# Antibody replacements against ribosomal protein YlxQ

Target, ribosomal protein YlxQ from Eubacteriales: MVDSKISNLLGLAMRAGNIVSGEETCKKELKKSLYLVIVAEDASNNTKKVFSDKCSYYNVPLKFMGTKDALGHCIGKTSRATIGIKDKKLATVLLNCMNHIDICP

Starting antibody Fv, numbered sequentially along each chain: VH: EVQLVQSGAEVKKPGESLKISCKGSGYIFTNYNLSWVRQMPGKGLEWMGFINPSNGYINYAPSFQGQVTISADKSISTAYLQWSSLKASDTAMYYCARRDLDARESGLDSWGQGTLVTVSS VL: DIQMTQSPSSLSASVGDRVTITCRASQSIDDRLAWYQQKPGKAPKLLIYAASTLQSGVPSRFSGSGSGTDFTLTISSLQPEDFATYYCQQNFQAPGTFGQGTKVEIK

The two are predicted to dock like this:
């Protein structure tokens, strides 16, 4: 399940063109374009390891949250194991919300 | 206040083992990578490697791969740098420094005071 | 590995001078470049990250510019406390390599 505030932020981000999704697209984009990667908690162990390694290598924030179905739903798509955030300010807001910091609007 | 407090200076002989520590306080330890940086006497800074304490990922610079072991114990907010067999060429100052895992463009924003390691016959 | 080359390796300057230090990466690192100051016997201190963002508590006479492969640290009016060695570091990817350093000395 995805918190309603986070779901709303992801939906807004998708409409603003600040979301990429899908494992291959996220792997391609994370080197330069991504400020946060979110991986579904029910993603395969291989997917989790690949993104853990790559995000640590490029110092891209990585969080595990929700299910593949929940993540897809947040951005108006079918099931998605991974989504990437292209906007730095949005990534910061999302990270604060996920870390339970009192700056979640 | 954010602090990285390193273990004290060490005087060792070649072939001896050593494990030095870096204890973080004043922040959430698992929100930061912990890097080790070597500075040989009169020389520049050399990045040795880091550990991500939240998932255990470790990366070594090629010249340090197999030469040292980086580890952490997140229950006590402490990272370690470890040699199984010291060489005279390991004589250097060793710094720990942190990098924000939640800020892609971050630098090493806090540094330990350094641990001087002297290896001589 | 990404090589970082600083220029010059040392310079002499007087209080009040404008000082410019350059750093070149062997491949594009976008803006993932940090600058550090180190005084003798002390740990390095972060001055600038993301090529041009000033770290909190760092005087505004320090500025950074550049992207891609070519980067510059500028001290607009050198102060007595600025005599130190300066290092750039790429933090685009592991290993996060440093430049060889630039020593700024009193003339």

All structures and binding outcomes here are computed predictions, and none has been measured experimentally.

## Heavy-chain Arg104→Ser + light-chain Asp30→Ile

Heavy-chain Arg104→Ser + light-chain Asp30→Ile is predicted to weaken binding greatly. In the starting design, Arg104 in CDR-H3 hydrogen-bonds to the backbone of target Leu30, Lys31 and Leu34 and rests against Val60, while Asp30 in CDR-L1 only grazes target Lys32. The mutant has no reliable pose. Serine is probably too short to reach those backbone groups, although the two replacements cannot be judged separately.

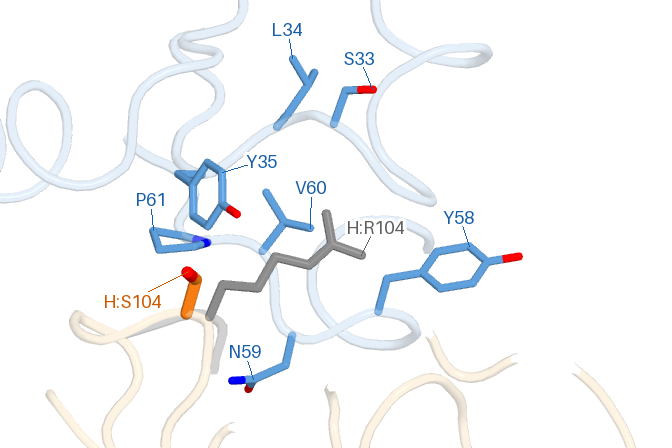
Heavy-chain Arg104→Ser, overlaid on the earlier pose near target Leu34, Tyr35 and Val60, with the old side chain gray, the new one orange and target residues blue. Here and below, any dashes link polar atoms that lie close in one sampled model; the discussion ignores those that don't recur across predictions.

## Light-chain Arg32→Thr

With light-chain Arg32→Thr, predicted binding is much weaker. This CDR-L1 arginine makes only glancing contact with target Lys32 and Tyr35, yet the threonine mutant cannot be placed with confidence. Such light contacts do not explain so large a loss.

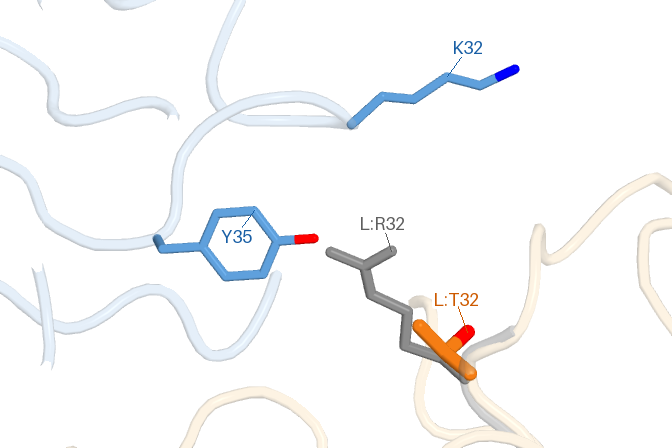
Light-chain Arg32→Thr, overlaid on the earlier pose beside target Lys32 and Tyr35.

## Heavy-chain Arg99→Lys + Ala103→Arg

Heavy-chain Arg99→Lys + Ala103→Arg, both in CDR-H3, leaves predicted binding essentially unchanged. Lysine lies against target Asn59 as arginine does, whereas the new Arg103 loses alanine's backbone hydrogen bond to that residue and just brushes target Pro61. Heavy-chain Arg104 gains a bond to the backbone of target Tyr58, but heavy-chain Glu105 loses its packing against target Tyr35 and its salt bridge to Lys88. Gains and losses may offset each other, and the starting sequence remains the working design.

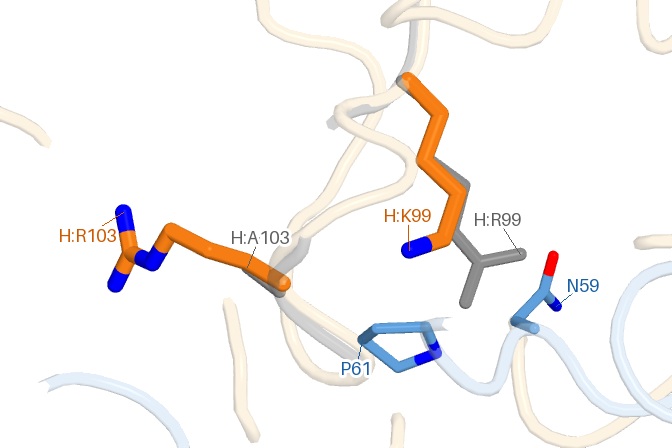
Heavy-chain Arg99→Lys + Ala103→Arg with target Asn59 and Pro61.

## Heavy-chain Arg99→Ser

The predicted effect of heavy-chain Arg99→Ser is strongly negative. Arginine packs against target Asn59, and with serine no dependable pose emerges. Since lysine is tolerated in the previous mutant, the position probably needs length, positive charge or both.

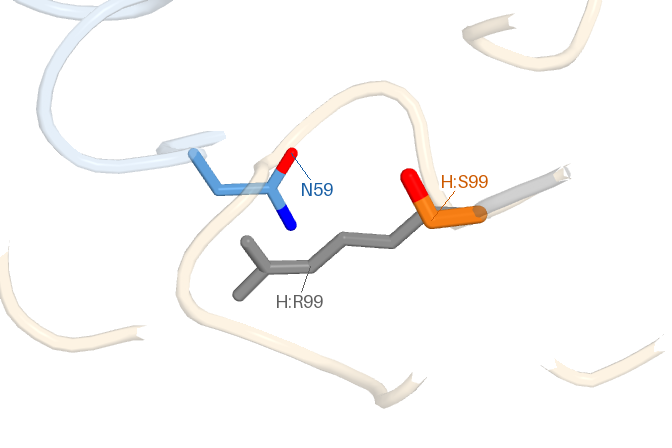
Heavy-chain Arg99→Ser, overlaid on the earlier pose beside target Asn59.

## Heavy-chain Leu101→His + Asp102→Ile

For heavy-chain Leu101→His + Asp102→Ile in CDR-H3, predicted binding is sharply reduced. Asp102 forms a salt bridge with target Lys63, hydrogen-bonds to Asn99 and packs against Leu95, whereas isoleucine contacts target Thr92 instead. His101, like the leucine before it, meets the target only lightly. Losing the aspartate's contacts with little in return may be the cost, but neither replacement is tested alone.

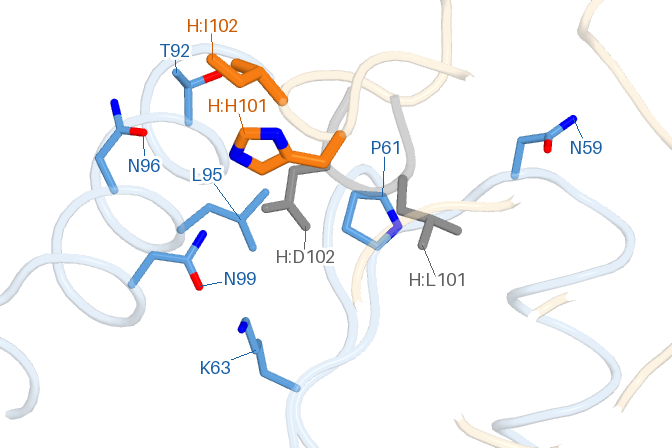
Heavy-chain Leu101→His + Asp102→Ile with target Pro61, Lys63, Thr92, Leu95 and Asn99.

## Light-chain Gln93→Asp

Light-chain Gln93→Asp is predicted to strengthen binding. The CDR-L3 glutamine rests against target Tyr57 and Tyr58, while aspartate forms a salt bridge with target Lys31 and a hydrogen bond with Tyr57. Its negative charge appears to suit this lysine-rich helix.

Heavy-chain Asn52 and Asn55 also gain hydrogen bonds to target Ser56, although heavy-chain Phe50 leaves that serine and light-chain Ala94 loses its backbone-to-backbone bond with target Tyr57. This mutant becomes the working design.

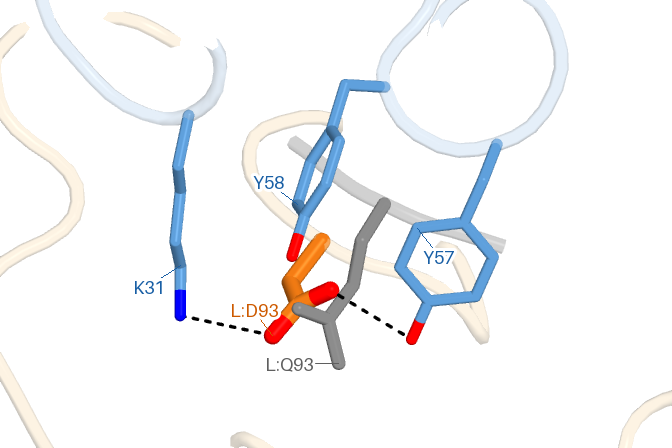
Light-chain Gln93→Asp with target Lys31, Tyr57 and Tyr58.

## Light-chain Phe92→Tyr

Light-chain Phe92→Tyr makes no appreciable difference to predicted binding. The CDR-L3 phenylalanine lies against target Lys31 and Lys32, and tyrosine keeps the Lys31 contact. Either ring can cover the nonpolar stem of a lysine, and the added hydroxyl brings no evident benefit. Phenylalanine stays.

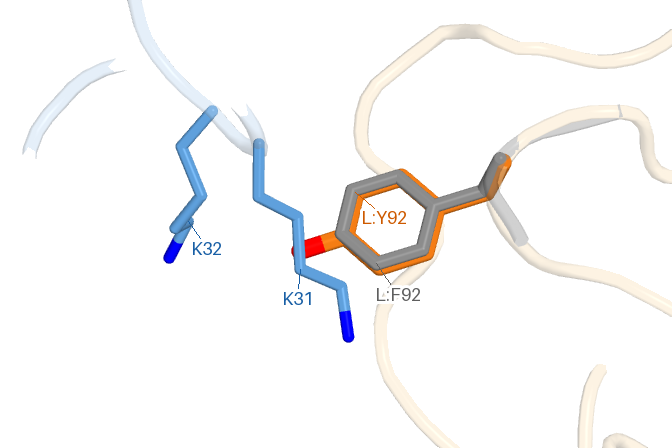
Light-chain Phe92→Tyr with target Lys31 and Lys32.

## Heavy-chain Asn52→Ile

Heavy-chain Asn52→Ile is computed to be highly unfavorable. This CDR-H2 asparagine hydrogen-bonds to target Ser56, and the mutant's placement is uncertain. Isoleucine cannot make that side-chain bond, and its branched shape may also fit poorly beside the serine.

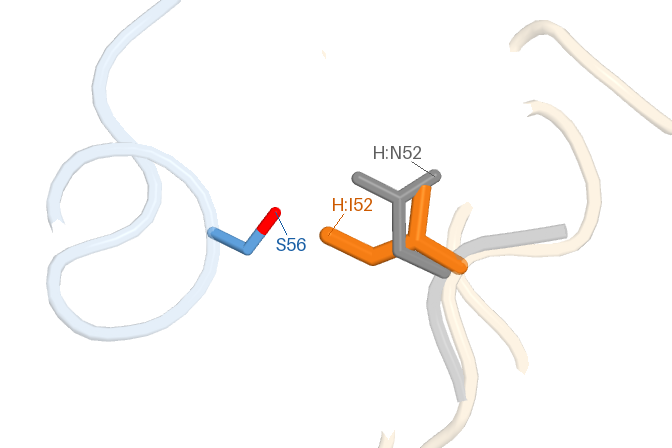
Heavy-chain Asn52→Ile, overlaid on the earlier pose beside target Ser56.

## Heavy-chain Tyr57→Leu

Predicted binding is weaker with heavy-chain Tyr57→Leu. The CDR-H2 tyrosine spans target Asp53, Ser56 and Tyr57, while leucine packs only against target Ser52. Heavy-chain Asn52 and Asn55 lose their bonds to target Ser56, and heavy-chain Asn33 loses its bond to target Asn59. Other binder residues form new hydrogen bonds to both sites, apparently without making up the loss.

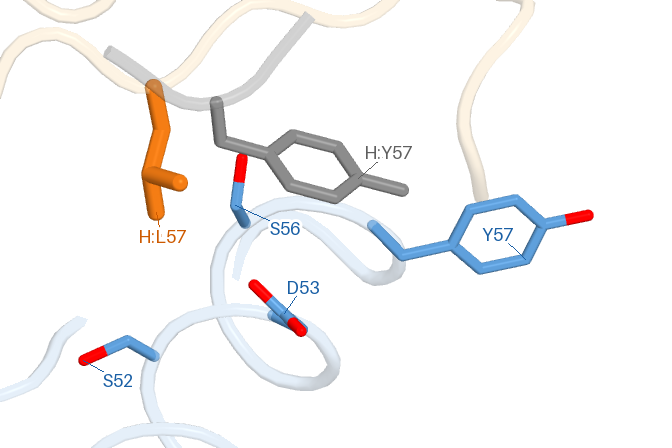
Heavy-chain Tyr57→Leu with target Ser52, Asp53, Ser56 and Tyr57.

## Heavy-chain Tyr57→Val

For heavy-chain Tyr57→Val, the predicted effect is negative. Valine contacts target Ser52 and Ser56 but misses Asp53 and Tyr57, and the same asparagine hydrogen bonds disappear as with leucine. Both results suggest that the broad aromatic ring covers this helix, and supports the neighboring bonds, better than a smaller aliphatic group.

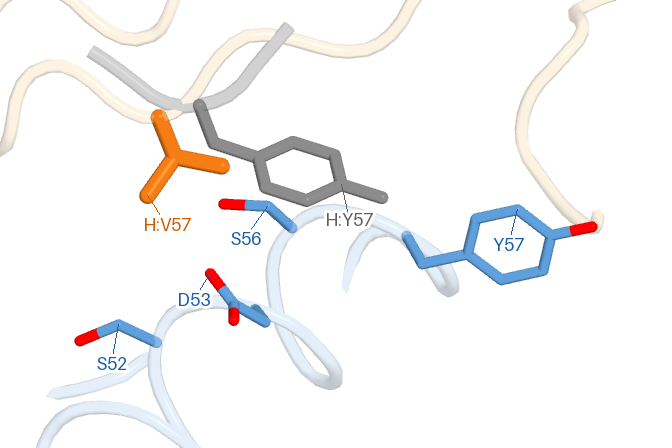
Heavy-chain Tyr57→Val with target Ser52, Asp53, Ser56 and Tyr57.

## Heavy-chain Arg104→Trp

With heavy-chain Arg104→Trp, predicted binding is greatly reduced. In the working design, arginine hydrogen-bonds to the backbone of target Leu30, Lys31, Leu34 and Tyr58. Tryptophan packs against target Tyr35, Pro61 and Lys88 but makes none of those bonds, and a new salt bridge from light-chain Asp31 to target Lys88 does not rescue it. Together with the serine mutant, this suggests that the site needs arginine's far-reaching hydrogen-bond donors, for which bulk is no substitute.

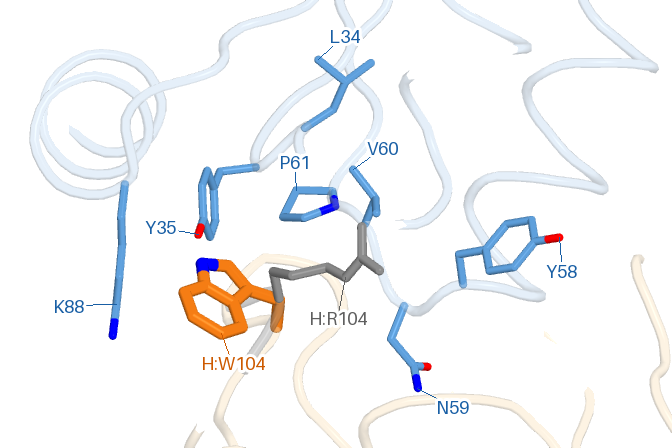
Heavy-chain Arg104→Trp with target Leu34, Tyr35, Tyr58, Pro61 and Lys88.

## Heavy-chain Asn33→Gly + light-chain Arg32→Met

Heavy-chain Asn33→Gly + light-chain Arg32→Met is computed to be very unfavorable. Glycine in CDR-H1 gives up the hydrogen bond to target Asn59 and makes no lasting contact. Methionine still skims target Lys31 and Lys32, as arginine does, but no longer Tyr35. The antibody shifts, disrupting the original bonds from heavy-chain Asn52 and Asn55 to target Ser56. Either replacement could be responsible.

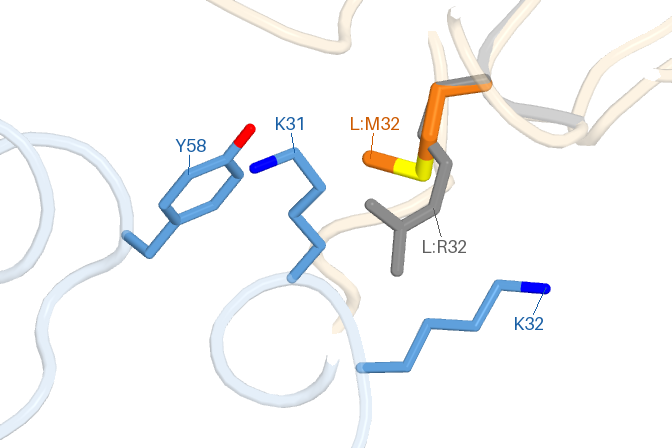
Light-chain Arg32→Met near target Lys31, Lys32 and Tyr58, with the earlier binder overlaid on the new pose.

## Heavy-chain Ala103→Asn

Predicted binding is improved by heavy-chain Ala103→Asn. Both residues hydrogen-bond through their backbone to target Asn59, and heavy-chain Glu105 loses a hydrogen bond to target Tyr35, so the contacts do not account for the gain. Asn103 joins light-chain Asp93 in the working design.

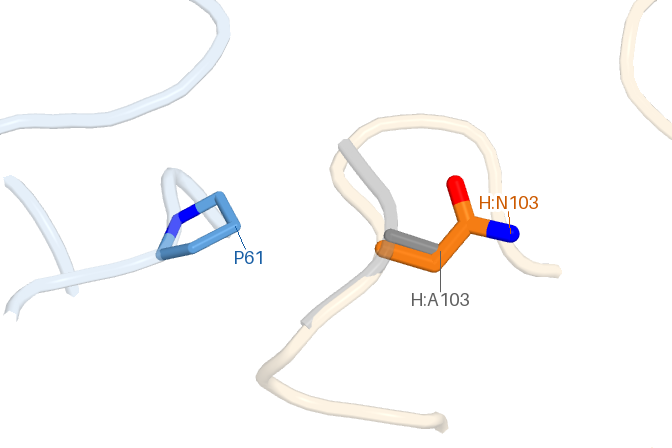
Heavy-chain Ala103→Asn beside target Pro61.

## Heavy-chain Arg99→Asp

Heavy-chain Arg99→Asp is predicted to weaken binding severely. Arginine lies against target Asn59, while the aspartate mutant yields no trustworthy pose. Aspartate both shortens the side chain and reverses its charge. The lysine, serine and aspartate results all fit a preference for a long, basic residue.

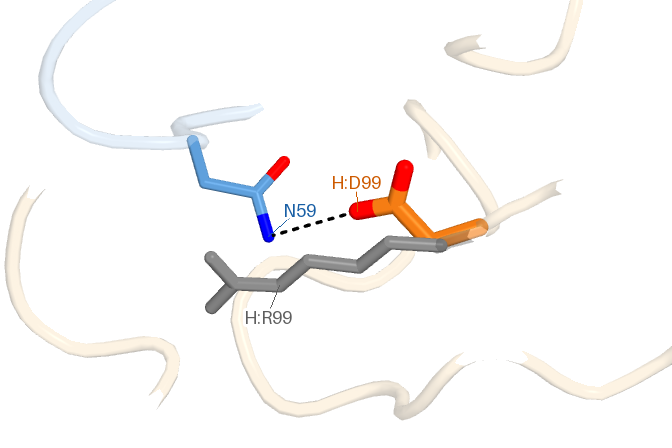
Heavy-chain Arg99→Asp beside target Asn59.

## Heavy-chain Asp102→Trp + light-chain Ala94→Gly

The predicted effect of heavy-chain Asp102→Trp + light-chain Ala94→Gly is positive. Tryptophan trades the salt bridge to target Lys63 and the hydrogen bond to target Asn99 for packing across Pro61, Leu62, Lys63 and Leu95. In CDR-L3, glycine only brushes target Tyr57, against which alanine packs.

The large indole ring plausibly covers a largely nonpolar patch that isoleucine fails to engage in the earlier mutant. Neither replacement is isolated, however, so credit belongs to the pair, and both enter the working design.

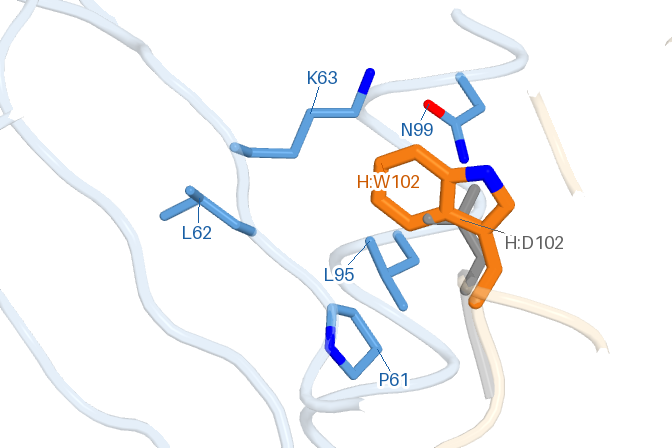
Heavy-chain Asp102→Trp with target Pro61, Leu62, Lys63, Leu95 and Asn99.

## Heavy-chain Asn55→His + light-chain Arg32→Asp

For heavy-chain Asn55→His + light-chain Arg32→Asp, predicted binding is far weaker. In the working design, Asn55 in CDR-H2 hydrogen-bonds to target Ser56, and Arg32 now bonds to the backbone of target Lys32. The mutant has no well-defined pose. Aspartate cannot donate arginine's bond, and every mutant lacking this arginine fares poorly, but histidine may contribute too.

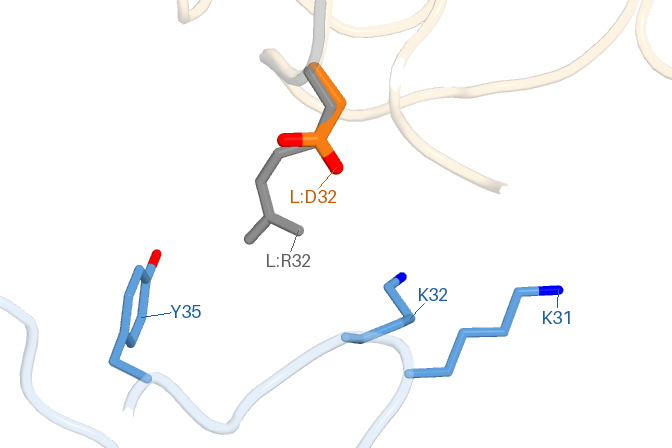
Light-chain Arg32→Asp, overlaid on the earlier pose near target Lys31, Lys32 and Tyr35.

## Heavy-chain Ser54→Gln

After heavy-chain Ser54→Gln, predicted binding is about the same. Neither side chain at this CDR-H2 position makes persistent contact with the target, which probably explains the tolerance. Serine is retained.

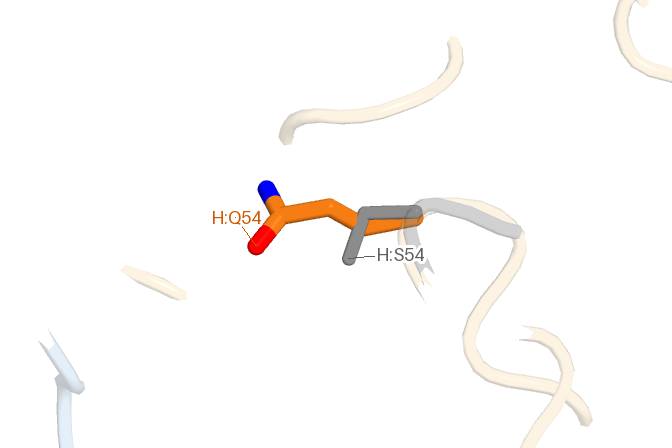
Heavy-chain Ser54→Gln, with no target residue close enough to be drawn.

## The final design and what the predictions favor

The best design carries heavy-chain Asp102→Trp + Ala103→Asn and light-chain Gln93→Asp + Ala94→Gly. Its interface is modelled with confidence, and its predicted binding is much stronger than that of the starting antibody.

Final sequence: VH: EVQLVQSGAEVKKPGESLKISCKGSGYIFTNYNLSWVRQMPGKGLEWMGFINPSNGYINYAPSFQGQVTISADKSISTAYLQWSSLKASDTAMYYCARRDLWNRESGLDSWGQGTLVTVSS VL: DIQMTQSPSSLSASVGDRVTITCRASQSIDDRLAWYQQKPGKAPKLLIYAASTLQSGVPSRFSGSGSGTDFTLTISSLQPEDFATYYCQQNFDGPGTFGQGTKVEIK

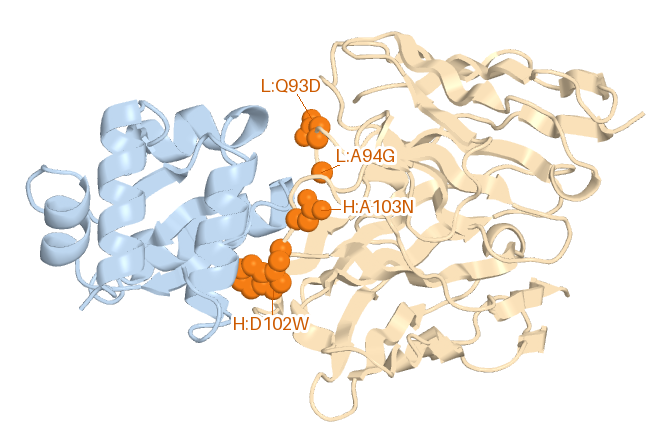
The final complex, with the target pale blue, the binder pale orange and side chains that differ from the start as orange spheres.

Around target Leu30 to Leu34, the predictions favor arginines that can bond to the backbone, at heavy-chain 104 and light-chain 32. They also favor aspartate at light-chain 93, pairing with target Lys31, while either phenylalanine or tyrosine serves at light-chain 92.

Along the target helix from Asp53 to Tyr57, the preferred arrangement is an aromatic ring at heavy-chain 57 with a small polar partner for target Ser56 at heavy-chain 52. Heavy-chain Asn55 shares that bonding role, although it is not tested alone. Target Asn59 is met by hydrogen bonds from heavy-chain Asn33 and CDR-H3, and appears to suit a long, basic neighbor at heavy-chain 99. Asparagine is favored over alanine at heavy-chain 103, for reasons the contacts leave open. The patch formed by target Pro61 to Lys63 and Leu95 accommodates tryptophan at heavy-chain 102, which is favored in combination with light-chain Gly94.

The predictions argue against giving up the arginines at heavy-chain 104 and light-chain 32, placing short side chains at heavy-chain 99, or putting aliphatic residues at heavy-chain 52 and 57.